# Designing a nanobody against an ATP synthase epsilon chain

The target is the ATP synthase epsilon chain from Alphaproteobacteria.

Target sequence: MAETESIFVKILTPEKPFLVKEVSSVEVPAQNGPYLVLPRRAPAMKLLKQGVIVLTEEGKTERYLTTDGVIKIRDNGCTILVKEALNVEDVNLDEIKKRLAVFEEKENRGEPLEAPEIKKKAFLQAAVGYFEKRTVP

Starting nanobody, numbered sequentially along the chain: QVQLVESGGGLVQPRGSLRLSCAASGFTFRLAMMSWYRQAPGKEREMVSTIFIKSGRTNYSDSVKGRFTISRDNAKNTVYLHMNSLKPEDTAVYYCNAEILDGDPWGQGTQVTVSS

However plausible they look, all structures and binding effects here are computed, not measured.

## Trial 1: Arg30Ser and Asp104Glu

Are Arg30Ser and Asp104Glu together affinity-enhancing, affinity-reducing or affinity-neutral?

Result: Affinity-reducing, by prediction. CDR1 position 30 makes no steady contact either way. In CDR3, the longer Glu104 trades a salt bridge with target Lys10 for one with target Arg74, while binder Glu99 picks up Lys10. This exchange does not clearly explain the loss, and the starting design remains the running best.

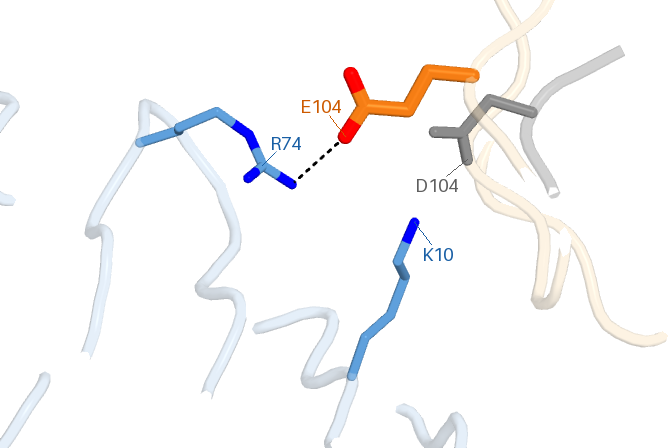
Asp104Glu beside target Lys10 and Arg74, with the old side chain gray, the new one orange and target residues blue. Dashes in these pictures mark polar contacts in a single prediction; the text follows the consensus of the predictions, so the two can differ.

## Trial 2: Phe52Val and Ser55Asn

What happens to binding when the nanobody carries Phe52Val and Ser55Asn?

Result: Predicted binding deteriorates sharply. In CDR2, Phe52 lies against target Ser6, Ile7, Phe8 and Glu22, and Ser55 hydrogen-bonds to that Glu22. The variant cannot be placed reliably on the target. Valine may be too small to cover the patch, though Asn55 could share the blame.

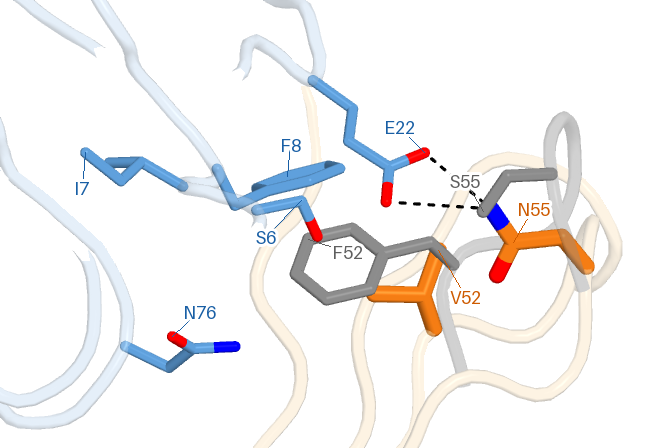
Phe52Val and Ser55Asn with target Ser6, Ile7, Phe8 and Glu22.

## Trial 3: Met33Phe and Phe52Arg

Is the Met33Phe, Phe52Arg variant worse at binding than the running best?

Result: Yes, far worse in the prediction. CDR1's Met33 rests on target Phe8 and Asn76, so both mutations alter side chains that meet Phe8. No trustworthy complex emerges. A rigid ring replacing flexible methionine, or a charge beside the target's aromatic ring, could disturb the fit.

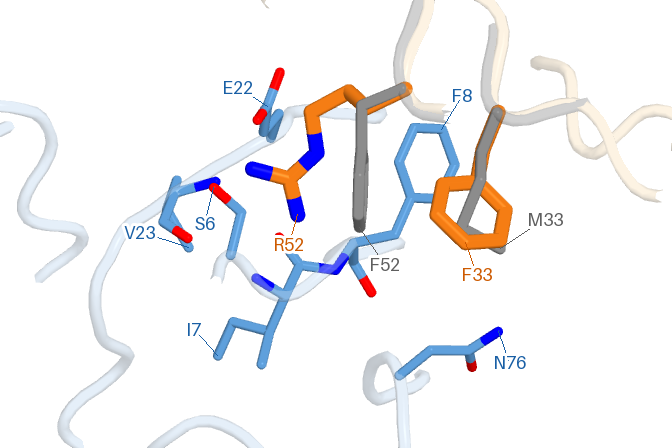
Met33Phe and Phe52Arg, laid onto the earlier design's pose, near target Phe8, Glu22 and Asn76.

## Trial 4: Ser55Trp and Arg57His

Can Ser55Trp with Arg57His be regarded as beneficial for engaging the target?

Result: No, the pair is predicted to be highly detrimental. CDR2's Arg57 touches target Thr4, hydrogen-bonds to Ser6 and forms a salt bridge with Glu22, which is also binder Ser55's partner. The variant's placement is uncertain. Bulky tryptophan and shorter, mostly neutral histidine probably cannot reproduce this hold on the acid.

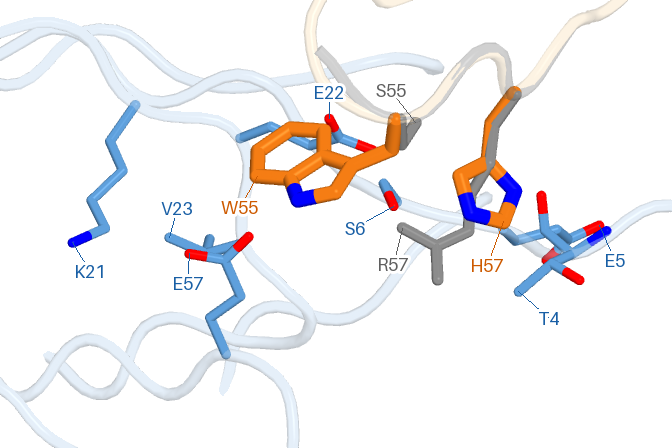
Ser55Trp and Arg57His, laid onto the earlier design's pose, near target Thr4, Ser6 and Glu22.

## Trial 5: Glu99Gln and Ile100Pro

Suppose Glu99Gln and Ile100Pro were present. Would this become a poorer binder?

Result: Yes, a much poorer one is predicted. In CDR3, Glu99 leans on target Phe8 and pairs with Arg74, while Ile100's backbone hydrogen-bonds to target Lys10. The variant finds no convincing binding position. Proline lacks an amide hydrogen and restricts the backbone, so it is a plausible culprit, though it is not tested alone.

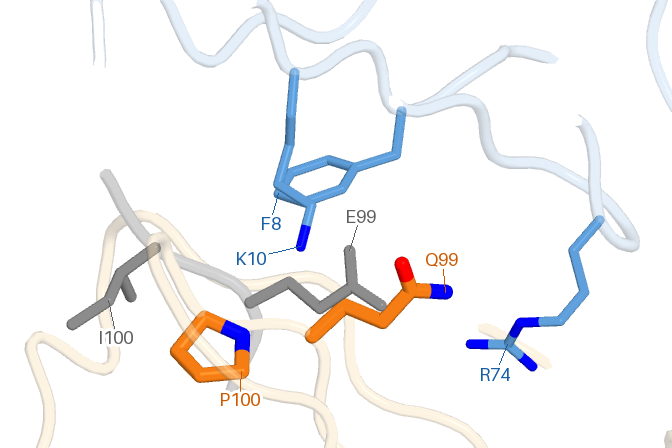
Glu99Gln and Ile100Pro with target Phe8, Lys10 and Arg74.

## Trial 6: Thr50Gln and Glu99Gln

Is the combination of Thr50Gln and Glu99Gln affinity-enhancing, affinity-reducing or affinity-neutral?

Result: Affinity-enhancing, by prediction. CDR2's Thr50 only grazes target Asn76, whereas the longer Gln50 hydrogen-bonds to it and to the backbone of target Asp75. Binder framework residues Tyr37 and Met47 also engage Asp75. Gln99 stays on target Phe8 but gives up the Arg74 salt bridge, and binder Arg57 loses its bond to Ser6.

The added grip on the target's Asp75–Asn76 loop may outweigh these losses. Both mutations enter the running best.

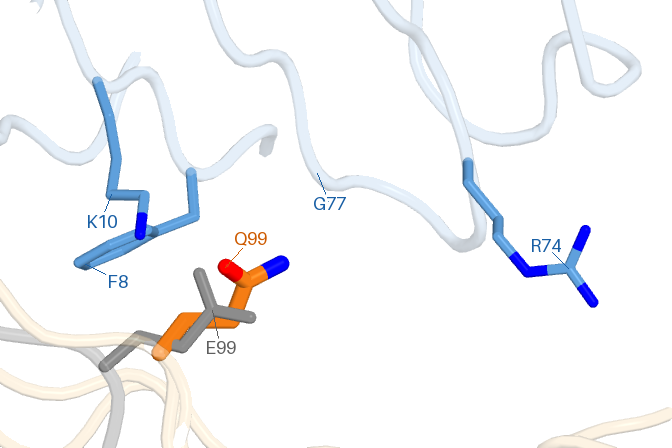
Glu99Gln with target Phe8, Lys10, Arg74 and Gly77.

## Trial 7: Leu31Arg and Asn59Ser

How does binding respond to Leu31Arg and Asn59Ser?

Result: Predicted binding deteriorates. CDR1's Leu31 brushes target Phe8 and Val20, but Arg31 brushes only Phe8. In CDR2, Asn59 lightly touches target Glu5, Ser6 and Asn76, while Ser59 hydrogen-bonds to Asn76. Binder Arg57 leaves target Thr4. A charge beside a hydrophobic patch may cost more than the new bond returns.

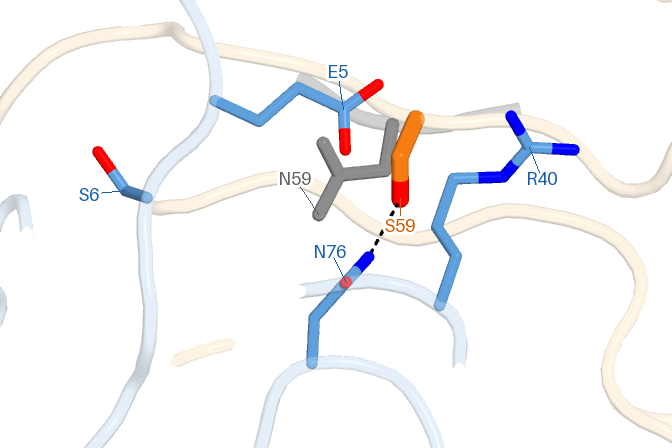
Asn59Ser with target Glu5, Ser6 and Asn76.

## Trial 8: Asn59His and Gly103Tyr

Does the Asn59His, Gly103Tyr variant bind worse than the running best?

Result: Yes, worse in the prediction. His59 sits against target Glu5 and Asn76 and hydrogen-bonds to Asn76 and the Ser6 backbone. In CDR3, Tyr103 loses glycine's backbone bond to target Lys10 and makes no lasting contact. Tyrosine may resist a loop shape that glycine allows, masking any benefit from histidine.

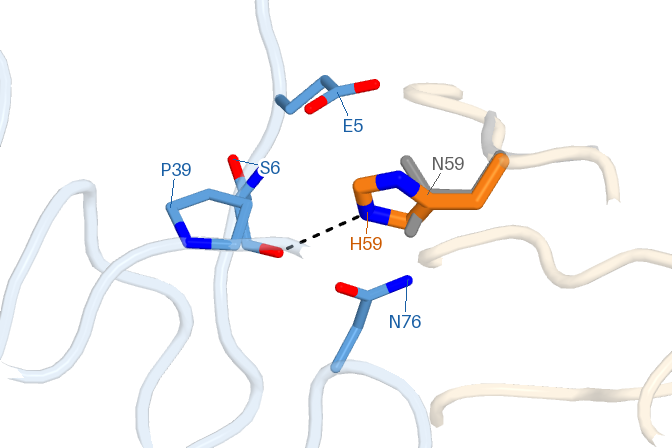
Asn59His with target Glu5, Ser6 and Asn76.

## Trial 9: Phe52Leu and Asp102Glu

Do Phe52Leu and Asp102Glu benefit engagement of the target?

Result: No, they are predicted to be detrimental. CDR3 position 102 has no steady partner with either acid. Leu52 keeps target Ser6, Phe8 and Glu22 but misses Ile7. The backbones of binder Lys54 and Ser55 gain bonds to Glu22, yet Arg57 loses its salt bridge there and Gln50 its bond to target Asn76. The smaller side chain may let CDR2 settle differently.

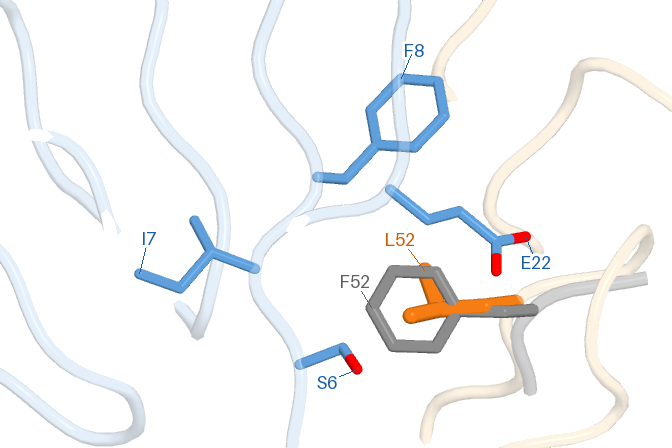
Phe52Leu with target Ser6, Ile7, Phe8 and Glu22.

## Trial 10: Phe52Leu and Ile100Gly

Suppose the nanobody carried Phe52Leu and Ile100Gly. Would it bind more poorly?

Result: Yes, predicted binding is much poorer. Leu52 now reaches only target Phe8 and Glu22. Gly100 merely skims target Phe8 and Lys10, and binder positions 100 and 103 both lose their backbone bonds to Lys10. Glycine may loosen CDR3, and new hydrogen bonds elsewhere do not appear to compensate.

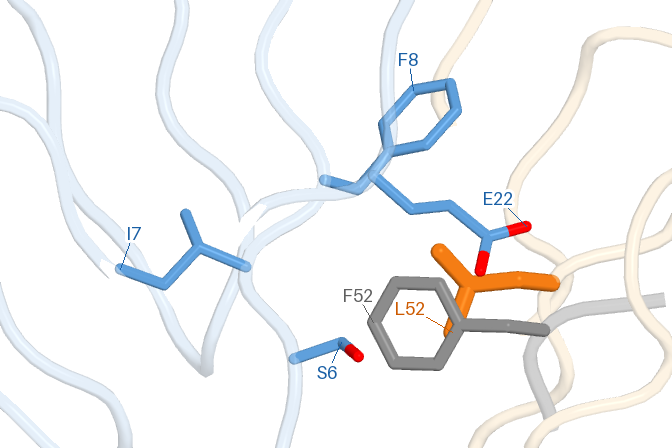
Phe52Leu with target Ser6, Ile7, Phe8 and Glu22.

## Trial 11: Asn59Ser and Leu101Gln

Are Asn59Ser and Leu101Gln affinity-enhancing, affinity-reducing or affinity-neutral as a pair?

Result: Affinity-reducing, by prediction. This time Ser59 simply rests on target Glu5. CDR3's Leu101 covers target Pro17, Leu19 and Val20, while Gln101 retains Pro17 and Val20. A polar amide may suit that nonpolar surface poorly, but Ser59 has now appeared in two losing variants and could also be responsible.

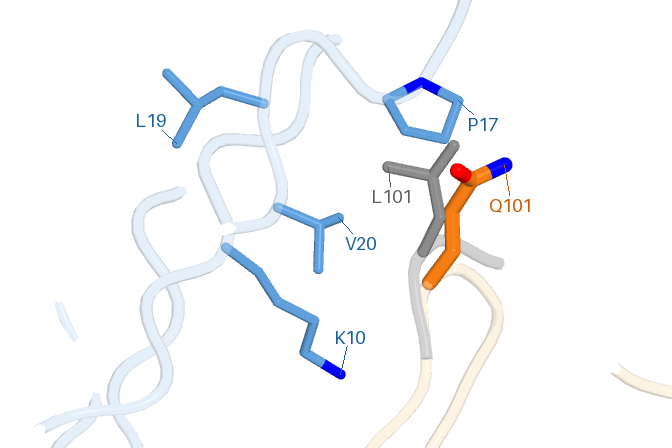
Leu101Gln with target Pro17, Leu19 and Val20.

## Trial 12: Phe52Tyr and Arg57Lys

What happens to binding with Phe52Tyr and Arg57Lys?

Result: Predicted binding deteriorates greatly. Tyr52 adds a hydrogen bond to the target's Ser6 backbone but loses Ile7. Lys57 keeps the salt bridge to target Glu22 and bonds to Ser6, but drops arginine's contacts with target Thr4 and Glu58. Lysine may span fewer partners than arginine's broad head, though the contacts hardly explain so large a fall.

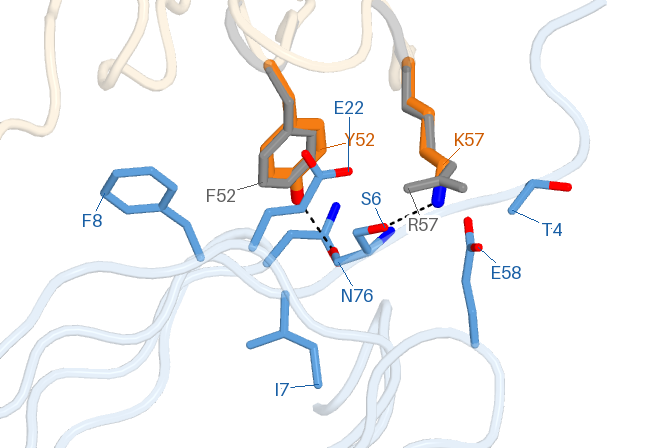
Phe52Tyr and Arg57Lys with target Thr4, Ser6, Ile7, Glu22 and Glu58.

## Trial 13: Phe52Leu and Asn59Gln

Is the Phe52Leu, Asn59Gln variant worse at binding than the running best?

Result: Yes, far worse in the prediction. Gln59 reaches further than asparagine, lying against target Glu5 and Asn76 and hydrogen-bonding to the Ser6 backbone. Leu52, however, loses target Ser6 and Ile7. All three Leu52 variants fare poorly, which suggests that this site needs phenylalanine's flat ring.

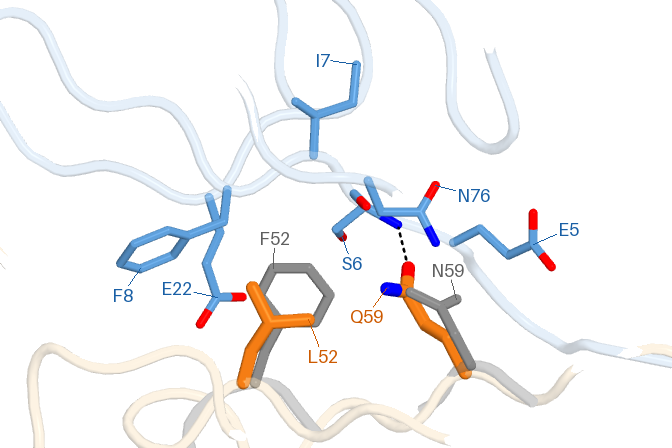
Phe52Leu and Asn59Gln with target Glu5, Ser6, Ile7, Phe8 and Asn76.

## Trial 14: Asn59Gln and Ile100Thr

Can Asn59Gln with Ile100Thr be regarded as beneficial?

Result: Yes, they are predicted to be beneficial. With Phe52 intact, Gln59 again meets target Glu5 and the Ser6 backbone, and binder Arg57 gains hydrogen bonds to Ser6 and the Thr4 backbone. Thr100, branched like isoleucine, preserves the backbone bond to target Lys10, although binder Gly103 loses its own. A firmer hold on the target's N-terminal stretch may explain the gain. Both mutations join the running best.

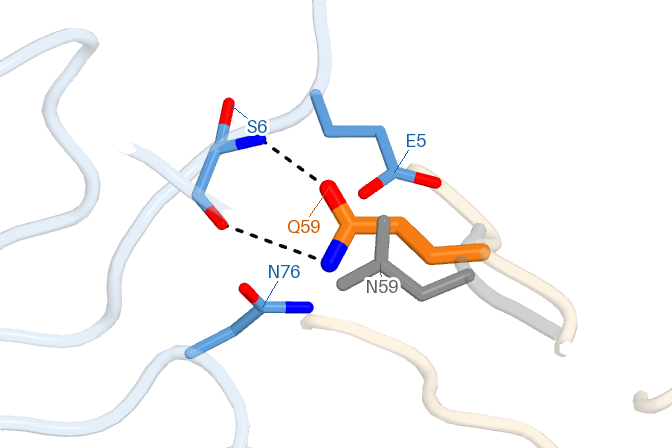
Asn59Gln with target Glu5, Ser6 and Asn76.

## Trial 15: Thr58Ala, Gln99Arg and Leu101Ala

Suppose Thr58Ala, Gln99Arg and Leu101Ala were present. Would this become a poorer binder?

Result: No, a better one is predicted. CDR2 position 58 has no steady contact before or after. Arg99 keeps target Phe8, adds Gly77 and hydrogen-bonds to the Arg74 backbone, so its reach may matter more than the like charge. Ala101 keeps target Pro17 but releases Val20, showing that leucine's bulk is dispensable here. No mutation can be credited alone, and all three enter the running best.

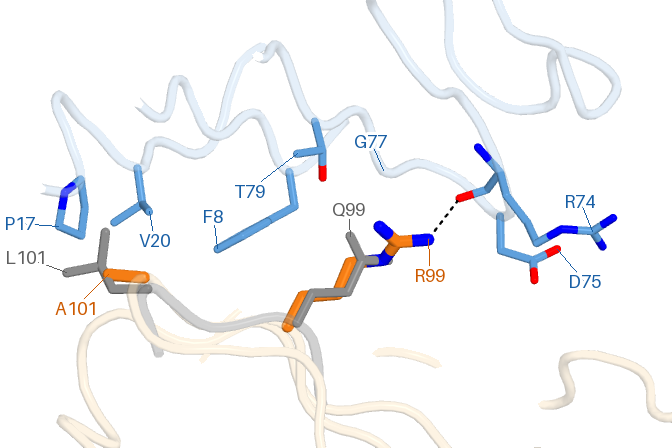
Gln99Arg and Leu101Ala with target Phe8, Pro17, Val20, Arg74 and Gly77.

## Trial 16: Gln50Arg and Arg57Leu

Are Gln50Arg and Arg57Leu together affinity-enhancing, affinity-reducing or affinity-neutral?

Result: Strongly affinity-reducing, by prediction. Arg50 forms a salt bridge with target Asp75 but gives up glutamine's hydrogen bonds to that loop. Leu57 rests on target Thr4 and Glu5 and cannot replace arginine's bonds to Thr4, Ser6 and Glu22. Binder framework residues Tyr60 and Asp62 also release target Arg40. One new charge pair seems a poor exchange for this network.

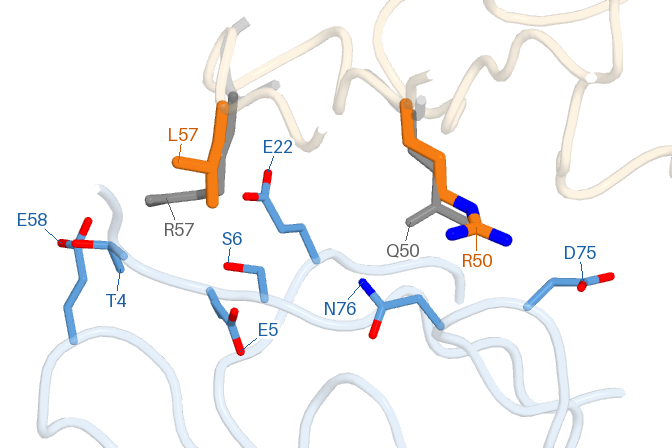
Gln50Arg and Arg57Leu with target Thr4, Ser6, Glu22, Asp75 and Asn76.

## What this target wants

The overall best comes from trial 15 and is predicted to bind far better than the start, with a confidently modelled interface. It carries Thr50Gln, Thr58Ala, Asn59Gln, Glu99Arg, Ile100Thr and Leu101Ala.

Final sequence: QVQLVESGGGLVQPRGSLRLSCAASGFTFRLAMMSWYRQAPGKEREMVSQIFIKSGRAQYSDSVKGRFTISRDNAKNTVYLHMNSLKPEDTAVYYCNARTADGDPWGQGTQVTVSS

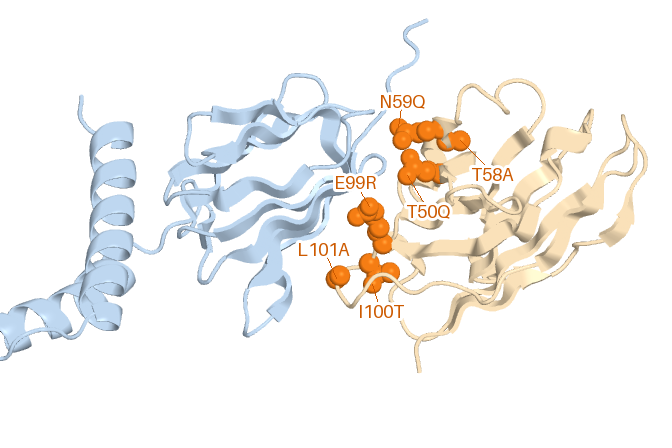
The whole final complex, with the target pale blue, the binder pale orange and side chains that differ from the start as orange spheres.

The predictions favor a hydrophobic center, with binder Phe52 and Met33 on target Phe8, ringed by polar side chains long enough to reach the target's backbone. Binder Gln50 holds the Asp75–Asn76 loop with help from Tyr37 and Met47. Binder Arg57 and Ser55 secure target Glu22, Gln59 reaches the Ser6 backbone, and Asp62 pairs with target Arg40. In CDR3, they favor Arg99 stretching from target Phe8 to the Arg74 backbone, with Thr100's backbone and Asp104 holding Lys10. A small nonpolar residue suffices at binder position 101.

Since mutations come in groups, the cautions are inferences. The predictions disfavor replacing binder Phe52 or Arg57, even conservatively, and placing serine at 59, proline or glycine at 100, or tyrosine at 103.